A surface that mixes hydrocarbon with charge poses a double problem for a binder, which must cover the nonpolar patches closely without stranding the charged groups around them. The site considered here, on an archaeal PIN domain-containing protein, is such a surface. It is mostly helical, with valine, leucine and phenylalanine lying among glutamate, lysine and arginine.

The target sequence is: MGRIGLDSNVFLCVLLPGATKTGRENIDGSERVLKSLGGTNEGITSSIVLAEIAWAFLREGKGGPEMEGAREVIEGMEGLEINPVDPDIAWRAGKLRGRHYEKESPISYQDTVYLATSLREKVDALYTTDPHLLELEEEEIPIVEPKDFNEQRAGKRS

The starting design, a minibinder of 77 residues, is: MEKEPPDLEELNLENHEKTKKLRRPGKGILVAQITDEKGSLYFPVKIDDLETGKTSYVIFKLDKDGNAYIYLKKEEN

Predicted complex (target, then binder):
């Protein structure tokens, strides 16, 4: 069983793709990623995902039952662990941001929270469509677009 | 019309609900993650309105072509 990290865009690609500014391949890839949870993979995300989902739905004018429903999808998703942003993760995220932040690639605290969570949980890969995360040369875990998801290929050549 | 909600009985929601024993207290619950025969993915959420006593659903659907829909469907209590 694999362990995979997920940022908010993986969920948004399936629930509200218009909010993601992503292409069809990442929508399809995100569907495959989420379908693997509870089977070949365990999903690991941060509780910050709930803030990002709520914000995305509000931005799209869907702050009523649609937003509340999206919360229930994420909190009820089988095979998904939602890790809290505890003080250790917050501290690690701040250090990661200090290490990686550049004016040309202004990585956010939300991005570094997902990365810190994924690193502490020792995931096989962090899936995201966020260019600031995808640009990183993280040596401990791969950071991968959902379109490149291959079930049962965690670690690839091992 | 492409925005018509799925038939709730086709999704077999009552049977899926019986397998969920521990739910977050509050207004709603993800009933199941369902893929139909046509390859569409659904996330039906059941919501109980405490003020009216009515049950409603928010249903997220992603079809095989990558089109996403959100259906709001109310049931008589």
């Amino acid at each position: 069983m694999g362990r995979i990290g997920l940022d908010s865009n993986v969920f948004l690609c399936v629930l509200l793709p218009g909010a993601t500014k992503t292409g069809r391949e990442n929508i399809d890839g995100s569907e495959r990623v989420l379908k693997s949870l509870g089977g070949t993979n365990e999903g690991i995300t941060s509780s910050i995902v709930l803030a990002e989902i709520a914000w995305a739905f509000l931005r799209e004018g869907k702050g009523g039952p649609e937003m509340e429903g999206a919360r229930e999808v994420i909190e009820g998703m089988e095979g998904l662990e939602i890790n809290p942003v505890d003080p250790d993760i917050a501290w690690r995220a701040g250090k990661l941001r200090g290490r990686h932040y550049e004016k040309e690639s202004p990585i956010s605290y939300q991005d570094t929270v997902y990365l810190a969570t994924s690193l502490r949980e020792k995931v096989d890969a962090l899936y995201t469509t966020d260019p600031h995360l995808l640009e990183l040369e993280e040596e401990e875990i791969p950071i991968v677009e959902p379109k490149d998801f291959n079930e049962q290929r965690a670690g690839k050549r091992s | 019309m492409e925005k018509e909600p799925p038939d709730l009985e086709e999704l077999n929601l009552e049977n899926h609900e019986k397998t969920k024993k521990l739910r977050r207290p509050g207004k709603g619950i993800l009933v199941a993650q369902i893929t139909d025969e046509k390859g569409s993915l659904y996330f039906p959420v059941k919501i109980d309105d405490l003020e009216t006593g009515k049950t409603s659903y928010v249903i997220f659907k992603l079809d095989k072509d990558g089109n996403a829909y959100i259906y709001l469907k109310k049931e008589e209590n």

All structures and effects on binding are predictions from modelled interfaces, and none is measured. The binder meets the site mainly with its strands. Its F43, F60 and L62 lie against a nonpolar region that includes target V14, L15 and V73, while the backbone of a loop at binder K64 and D65 hydrogen bonds to target R24. Every change below is made in the binder, and each variant is compared with the reference, the best design up to that point.

Against the target, the Q33R+L41Y variant is predicted to perform far worse than the reference. Binder Q33, on strand 2, only grazes target L34, K35 and M77, and binder L41, on strand 3, rests against target E31. The variant cannot be placed reliably on the target. Arginine may be unwelcome beside the target's lysine, or tyrosine too large for the leucine's space, but the two effects cannot be separated.

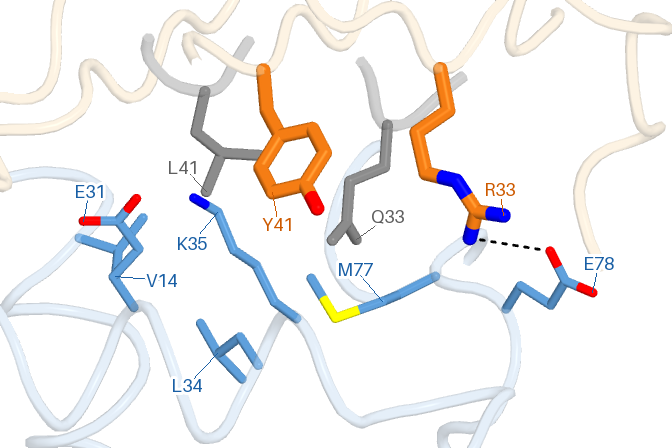
Q33R+L41Y near target E31, L34, K35 and M77, with old side chains in gray, new ones in orange and target residues in blue. Throughout, dashed lines are the polar contacts of just the one model drawn; only those that persist from model to model count as bonds in the text.

Calculations indicate that I70M strongly disfavors complex formation. The binder's isoleucine, on strand 5, lies against target E66, whereas the methionine variant has no dependable bound position. Both residues are nonpolar, so the difference is probably one of shape. Isoleucine branches at its β carbon and suits a strand, while methionine is longer and more flexible.

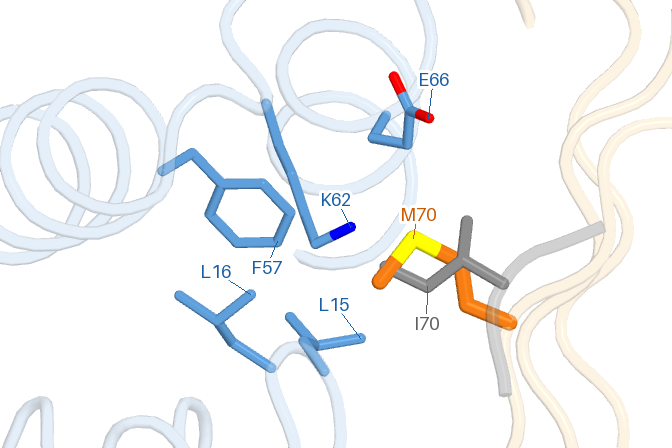
I70M with target L15, L16, F57, K62 and E66.

With L30V+Q33K, the modelled complex seems far more loosely bound. Binder L30, on strand 2, covers target V73 and G76, and the variant's binding geometry is uncertain. Valine may be too short to do the same job. A positive charge at binder position 33 has also now accompanied a large loss twice, though never as the only change.

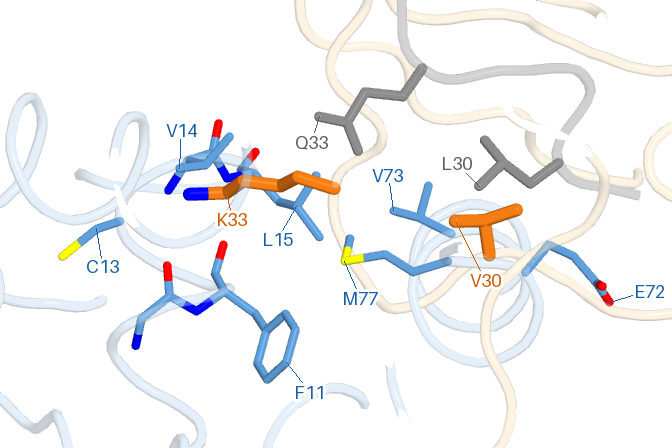
L30V+Q33K laid onto the earlier design's pose, with target residues including V14, L15, E72, V73 and M77.

For R24E+F60M, the model reports severely impaired binding. The binder's own R24, on strand 1, has no lasting contact in this reference, but its F60, on strand 4, sits among target L15, F57, G69, A70 and V73. No trustworthy arrangement emerges for the variant. Glycine and alanine leave room on a helix for a broad ring, which methionine would fill poorly, although the charge reversal may contribute too.

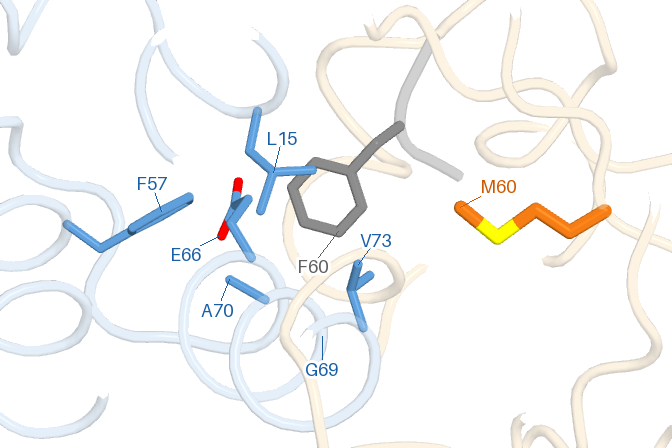
F60M laid onto the earlier design's pose, with target L15, F57, E66, G69, A70 and V73.

The predicted affinity of D65E+L72R probably sinks far below that of the reference. Binder D65 hydrogen bonds to target R24 through its backbone, and binder L72, on strand 5, lies over target P65 and E66. The variant finds no convincing fit. Arginine might seem a natural partner for the glutamate, but it sacrifices a compact nonpolar surface against the proline. This pair alone does not show which change is responsible.

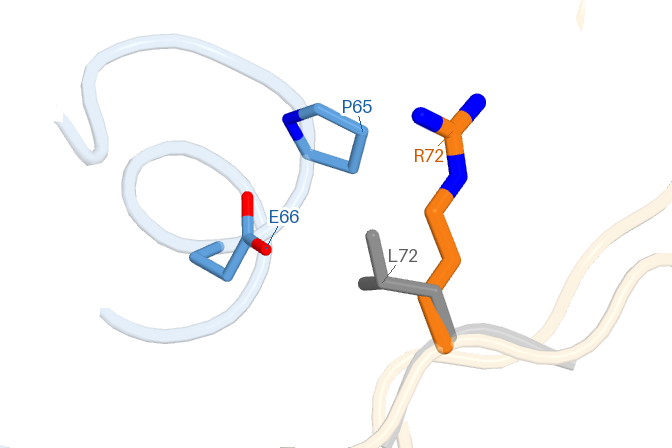
L72R beside target P65 and E66.

D7N appears to be neutral for predicted binding. The position lies in a binder loop, and neither aspartate nor asparagine keeps any regular contact with the target. Removing a charge so far from the site seems to matter little, and the starting design remains the reference.

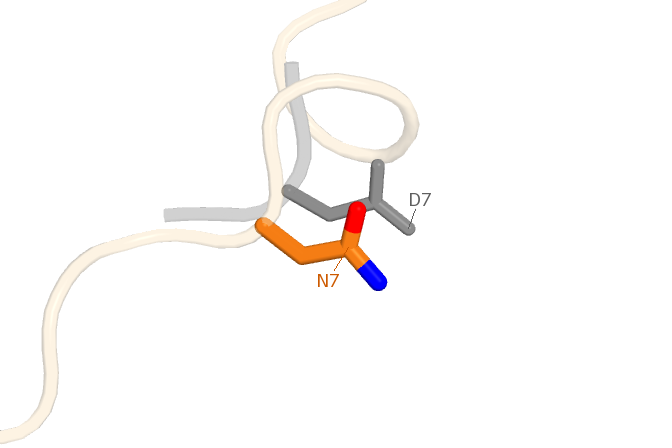
D7N, with no target residue close enough to be drawn.

Against the target, D7N+G28A is predicted to perform better than the reference. Binder N7 still touches nothing, but on strand 2 the new methyl group of A28 settles against target E72, which glycine only brushed. Binder R23 gains a salt bridge to E72, and binder I70 reaches target P17 and F57, while binder V58 loses target G69. Since D7N alone is neutral, the gain probably comes from alanine, which adds surface and restricts a flexible backbone. Both changes are carried forward in the new reference.

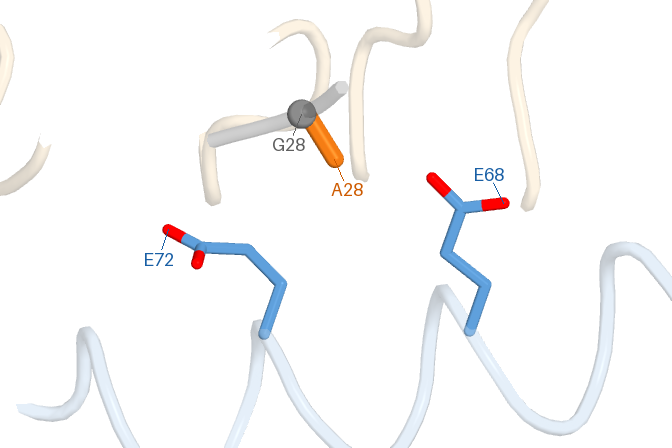
G28A next to target E68 and E72.

The calculations suggest that A68N strongly disfavors association. Binder A68, on strand 5, sets its methyl group against target P17, and with asparagine the model cannot settle on a complex. The likely difficulty is a larger, polar amide pressed against a proline ring that offers its side chain no hydrogen bond.

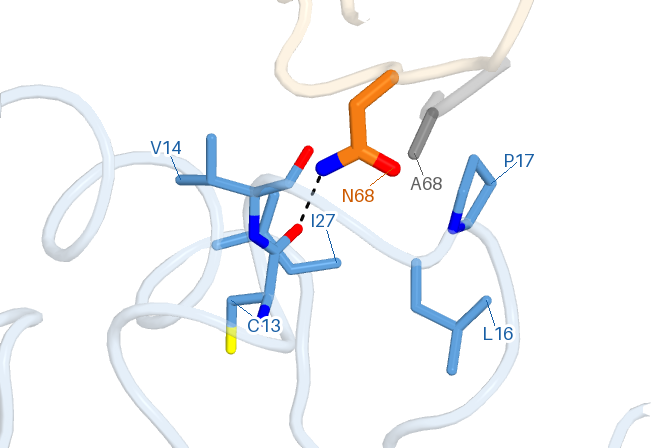
A68N among target C13, V14, L16, P17 and I27.

With R23E, the predicted complex seems much looser. In the reference, binder R23 on strand 1 forms salt bridges with target E72 and E75, hydrogen bonds to the E75 backbone and lies along E75 and G76. The variant has no well-defined placement. Glutamate would turn attraction to this acidic patch into repulsion, a plausible cause of so large a loss.

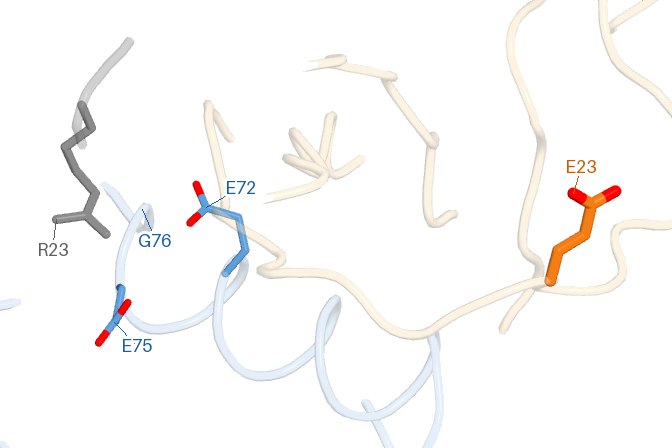
R23E laid onto the earlier design's pose, with target E72, E75 and G76.

Modelling of F43M+L72F gives greatly impaired binding. Binder F43, on strand 3, fits against target V14, L15, V73 and M77, while binder L72 covers target P65 and E66. How the variant would sit is unresolved. It removes a ring from the central nonpolar patch and adds one at the edge, and either change could spoil the fit despite preserving hydrophobic character.

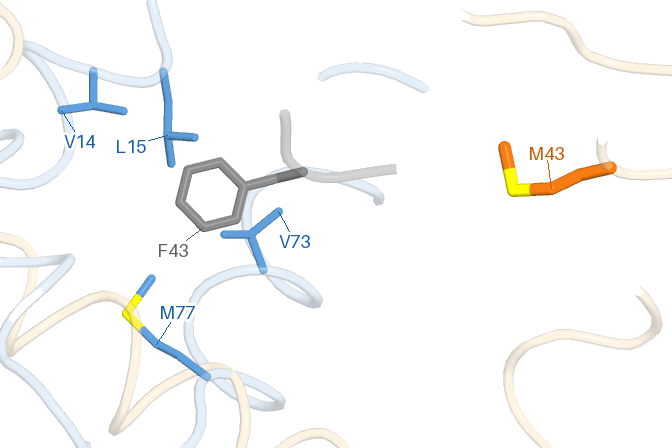
F43M laid onto the earlier design's pose, with target V14, L15, V73 and M77.

The computed affinity of L41F probably falls well below that of the reference. Binder L41 now lies against both target E31 and K35, and the phenylalanine variant yields no reliable complex. Together with the earlier tyrosine variant, this suggests that the space beside these long, charged side chains accommodates leucine better than a rigid aromatic ring.

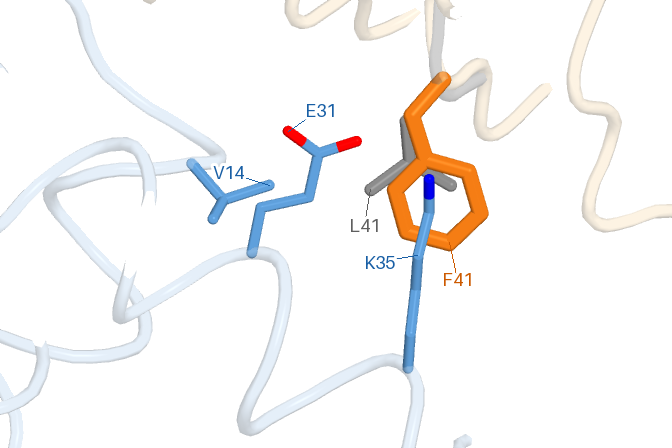
L41F with target V14, E31 and K35.

On the model's evidence, L72W is a large loss for binding. The binder leucine's contacts with target P65 and E66 give way to an uncertain association. Tryptophan offers much more surface, but surface helps only where it fits, and the indole may simply be the wrong shape here.

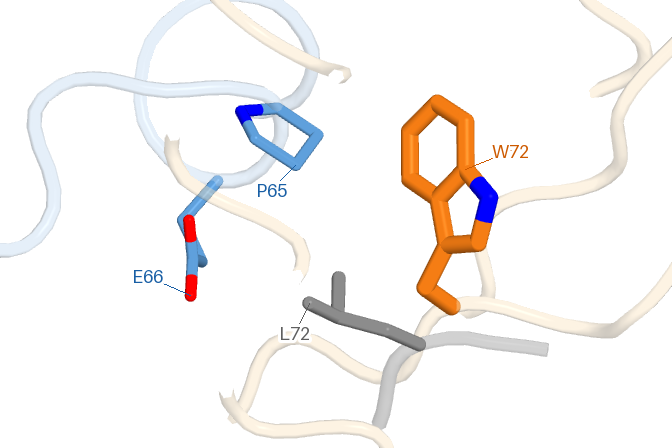
L72W laid onto the earlier design's pose, with target P65 and E66.

Against the target, D65E is expected to perform better than the reference. The binder loop keeps its backbone hydrogen bond to target R24, and binder V58 regains target G69. Glutamate preserves the charge and adds reach, but it makes no new contact of its own, so the gain is not fully explained. D65E joins the reference. The result also points to L72R as the likelier liability in the earlier pair, although the background differs.

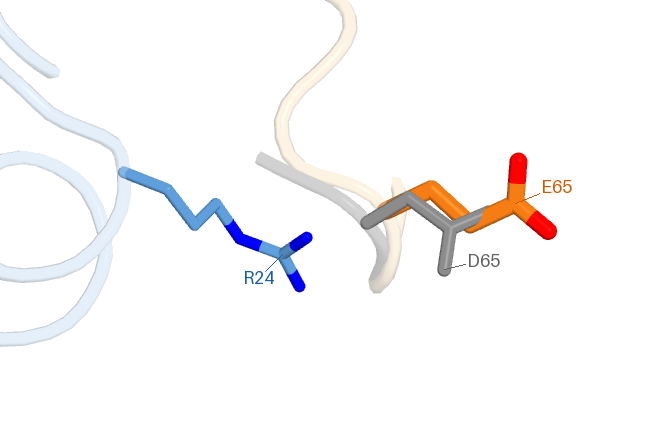
D65E beside target R24.

Calculations indicate that E65L disfavors complex formation. The backbone hydrogen bond to target R24 survives, as it does not require a particular side chain. Elsewhere, target E72 changes partners. It loses a salt bridge with binder R24 and contacts with binder I29 and V31, all present in the current reference, and meets binder A28 and L30 instead. This rearrangement may cost something, or an acidic loop residue may suit the nearby target arginine better than leucine does.

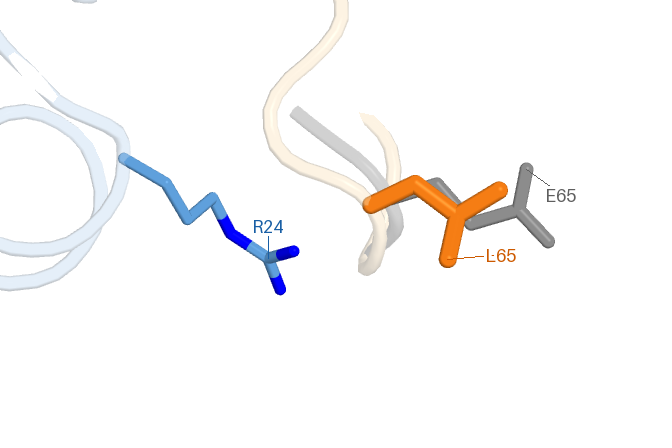
E65L beside target R24.

With F60L+E65K, the modelled complex seems far less tightly bound. The reference has binder F60 seated between target L15, F57 and the helix bearing G69, A70 and V73, and binder E65 bonded through its backbone to target R24. The variant cannot be positioned with confidence. Leucine may underfill the ring's space and lysine may repel the arginine, but their shares of the loss are unknown.

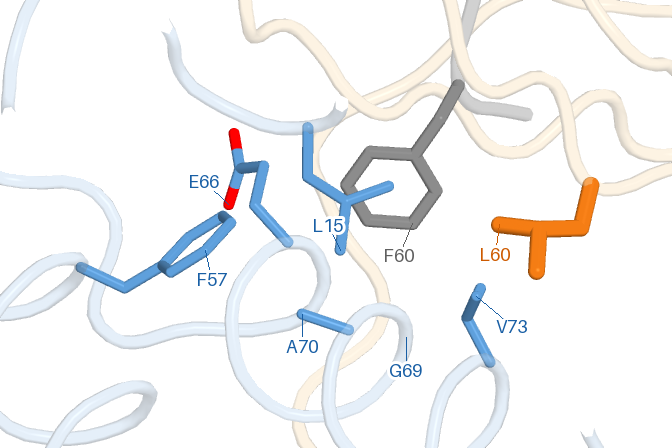
F60L laid onto the earlier design's pose, with target L15, F57, E66, G69, A70 and V73.

For I70L, the model returns sharply impaired binding. Binder I70 touches target F57 and E66 in the reference, whereas its isomer leaves the binding mode undetermined. Only the position of a branch differs. As with methionine, the inference is that this site depends on isoleucine's particular shape or its preference for strands.

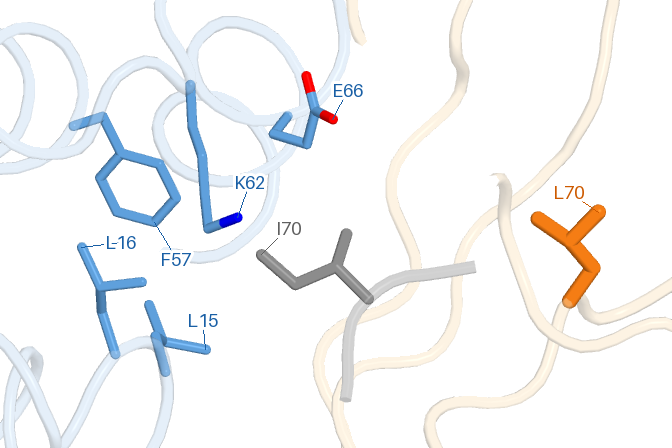
I70L laid onto the earlier design's pose, with target L15, L16, F57, K62 and E66.

The predicted affinity of L72V probably drops far below that of the reference. No credible complex replaces the one in which the binder's leucine covers target P65 and E66. Valine may fall short of them. Since both smaller and larger residues fare badly, the position appears to need a close match in size and shape.

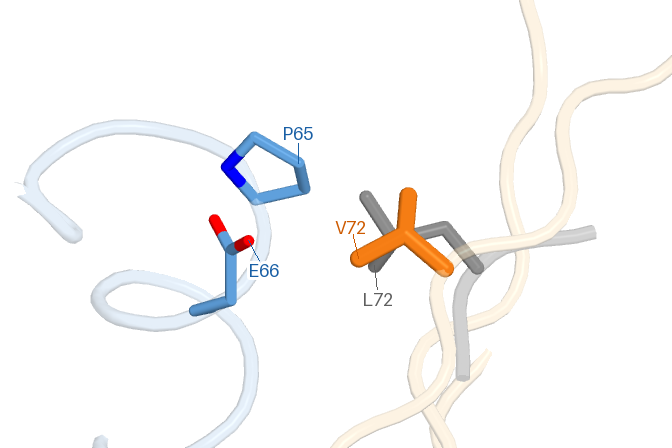
L72V with target P65 and E66.

V31L appears to be a large loss for predicted binding. Binder V31, on strand 2, rests against target E72, but leucine holds no consistent contact. Binder I29 also loses E72, and binder V58 loses target G69. Binder A28 and L30 take up E72, and binder K20 forms a salt bridge with target E78, evidently without compensating. Losing a β-branched residue may shift how this strand meets the helix.

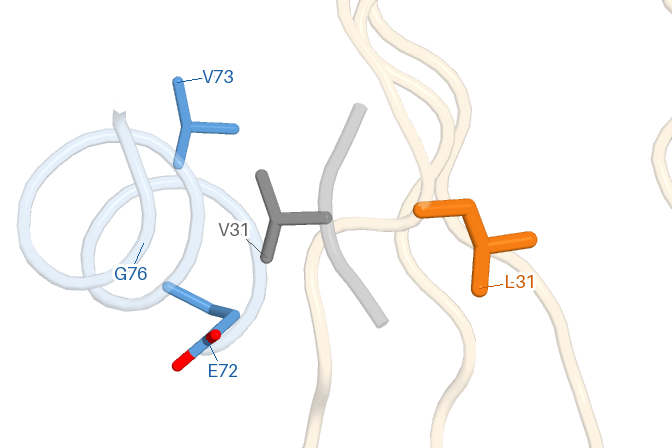
V31L near target E72, V73 and G76.

Against the target, K74E is predicted to perform better than the reference. Neither lysine nor glutamate at this position on binder strand 5 makes a persistent contact, and the only addition is binder K20 against target G76. The contacts do not explain the gain, which may be an indirect effect on the binder's own structure. K74E is retained.

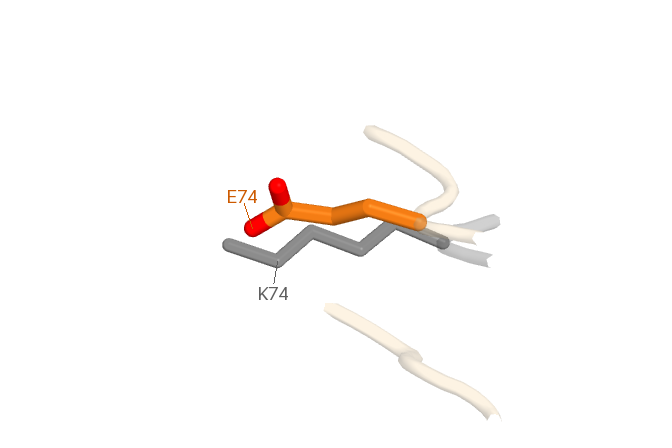
K74E, with no target residue near enough to be drawn.

The best design overall is therefore D7N+G28A+D65E+K74E. It has a confidently modelled interface and is predicted to bind far better than the starting design.

Its sequence is: MEKEPPNLEELNLENHEKTKKLRRPGKAILVAQITDEKGSLYFPVKIDDLETGKTSYVIFKLDKEGNAYIYLKEEEN

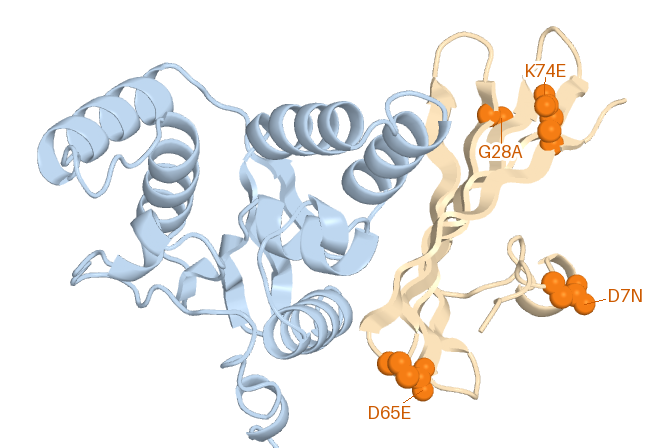
The whole final complex, with the target in pale blue, the binder in pale orange and side chains that differ from the start as orange spheres.

The predictions favor a binder with a closely fitted nonpolar center. Binder F43 and F60 cover the patch around target L15 and V73, flanked by binder V45, V58 and L62. Both rings are best kept, although each was replaced only alongside another change. Around them, the models prefer leucine at binder positions 41 and 72, isoleucine at 70, a small alanine at 68 against target P17, and valine at 31 against target E72.

At the rim, the predictions favor an arginine on binder strand 1 facing target E72 and E75. R23 fills this role in an earlier reference and R24 in the final design, where it also lies near the like charge of target R71. The binder loop should offer its backbone at positions 64 and 65 to target R24, preferably with glutamate at 65. Alanine at binder position 28 and glutamate at 74 are also favored, though neither holds a steady contact in the final complex. The changes to avoid are an acid facing the target's glutamates, aromatic bulk at binder positions 41 and 72, a larger polar group at 68, and seemingly conservative exchanges that alter the length or branching of a fitted side chain.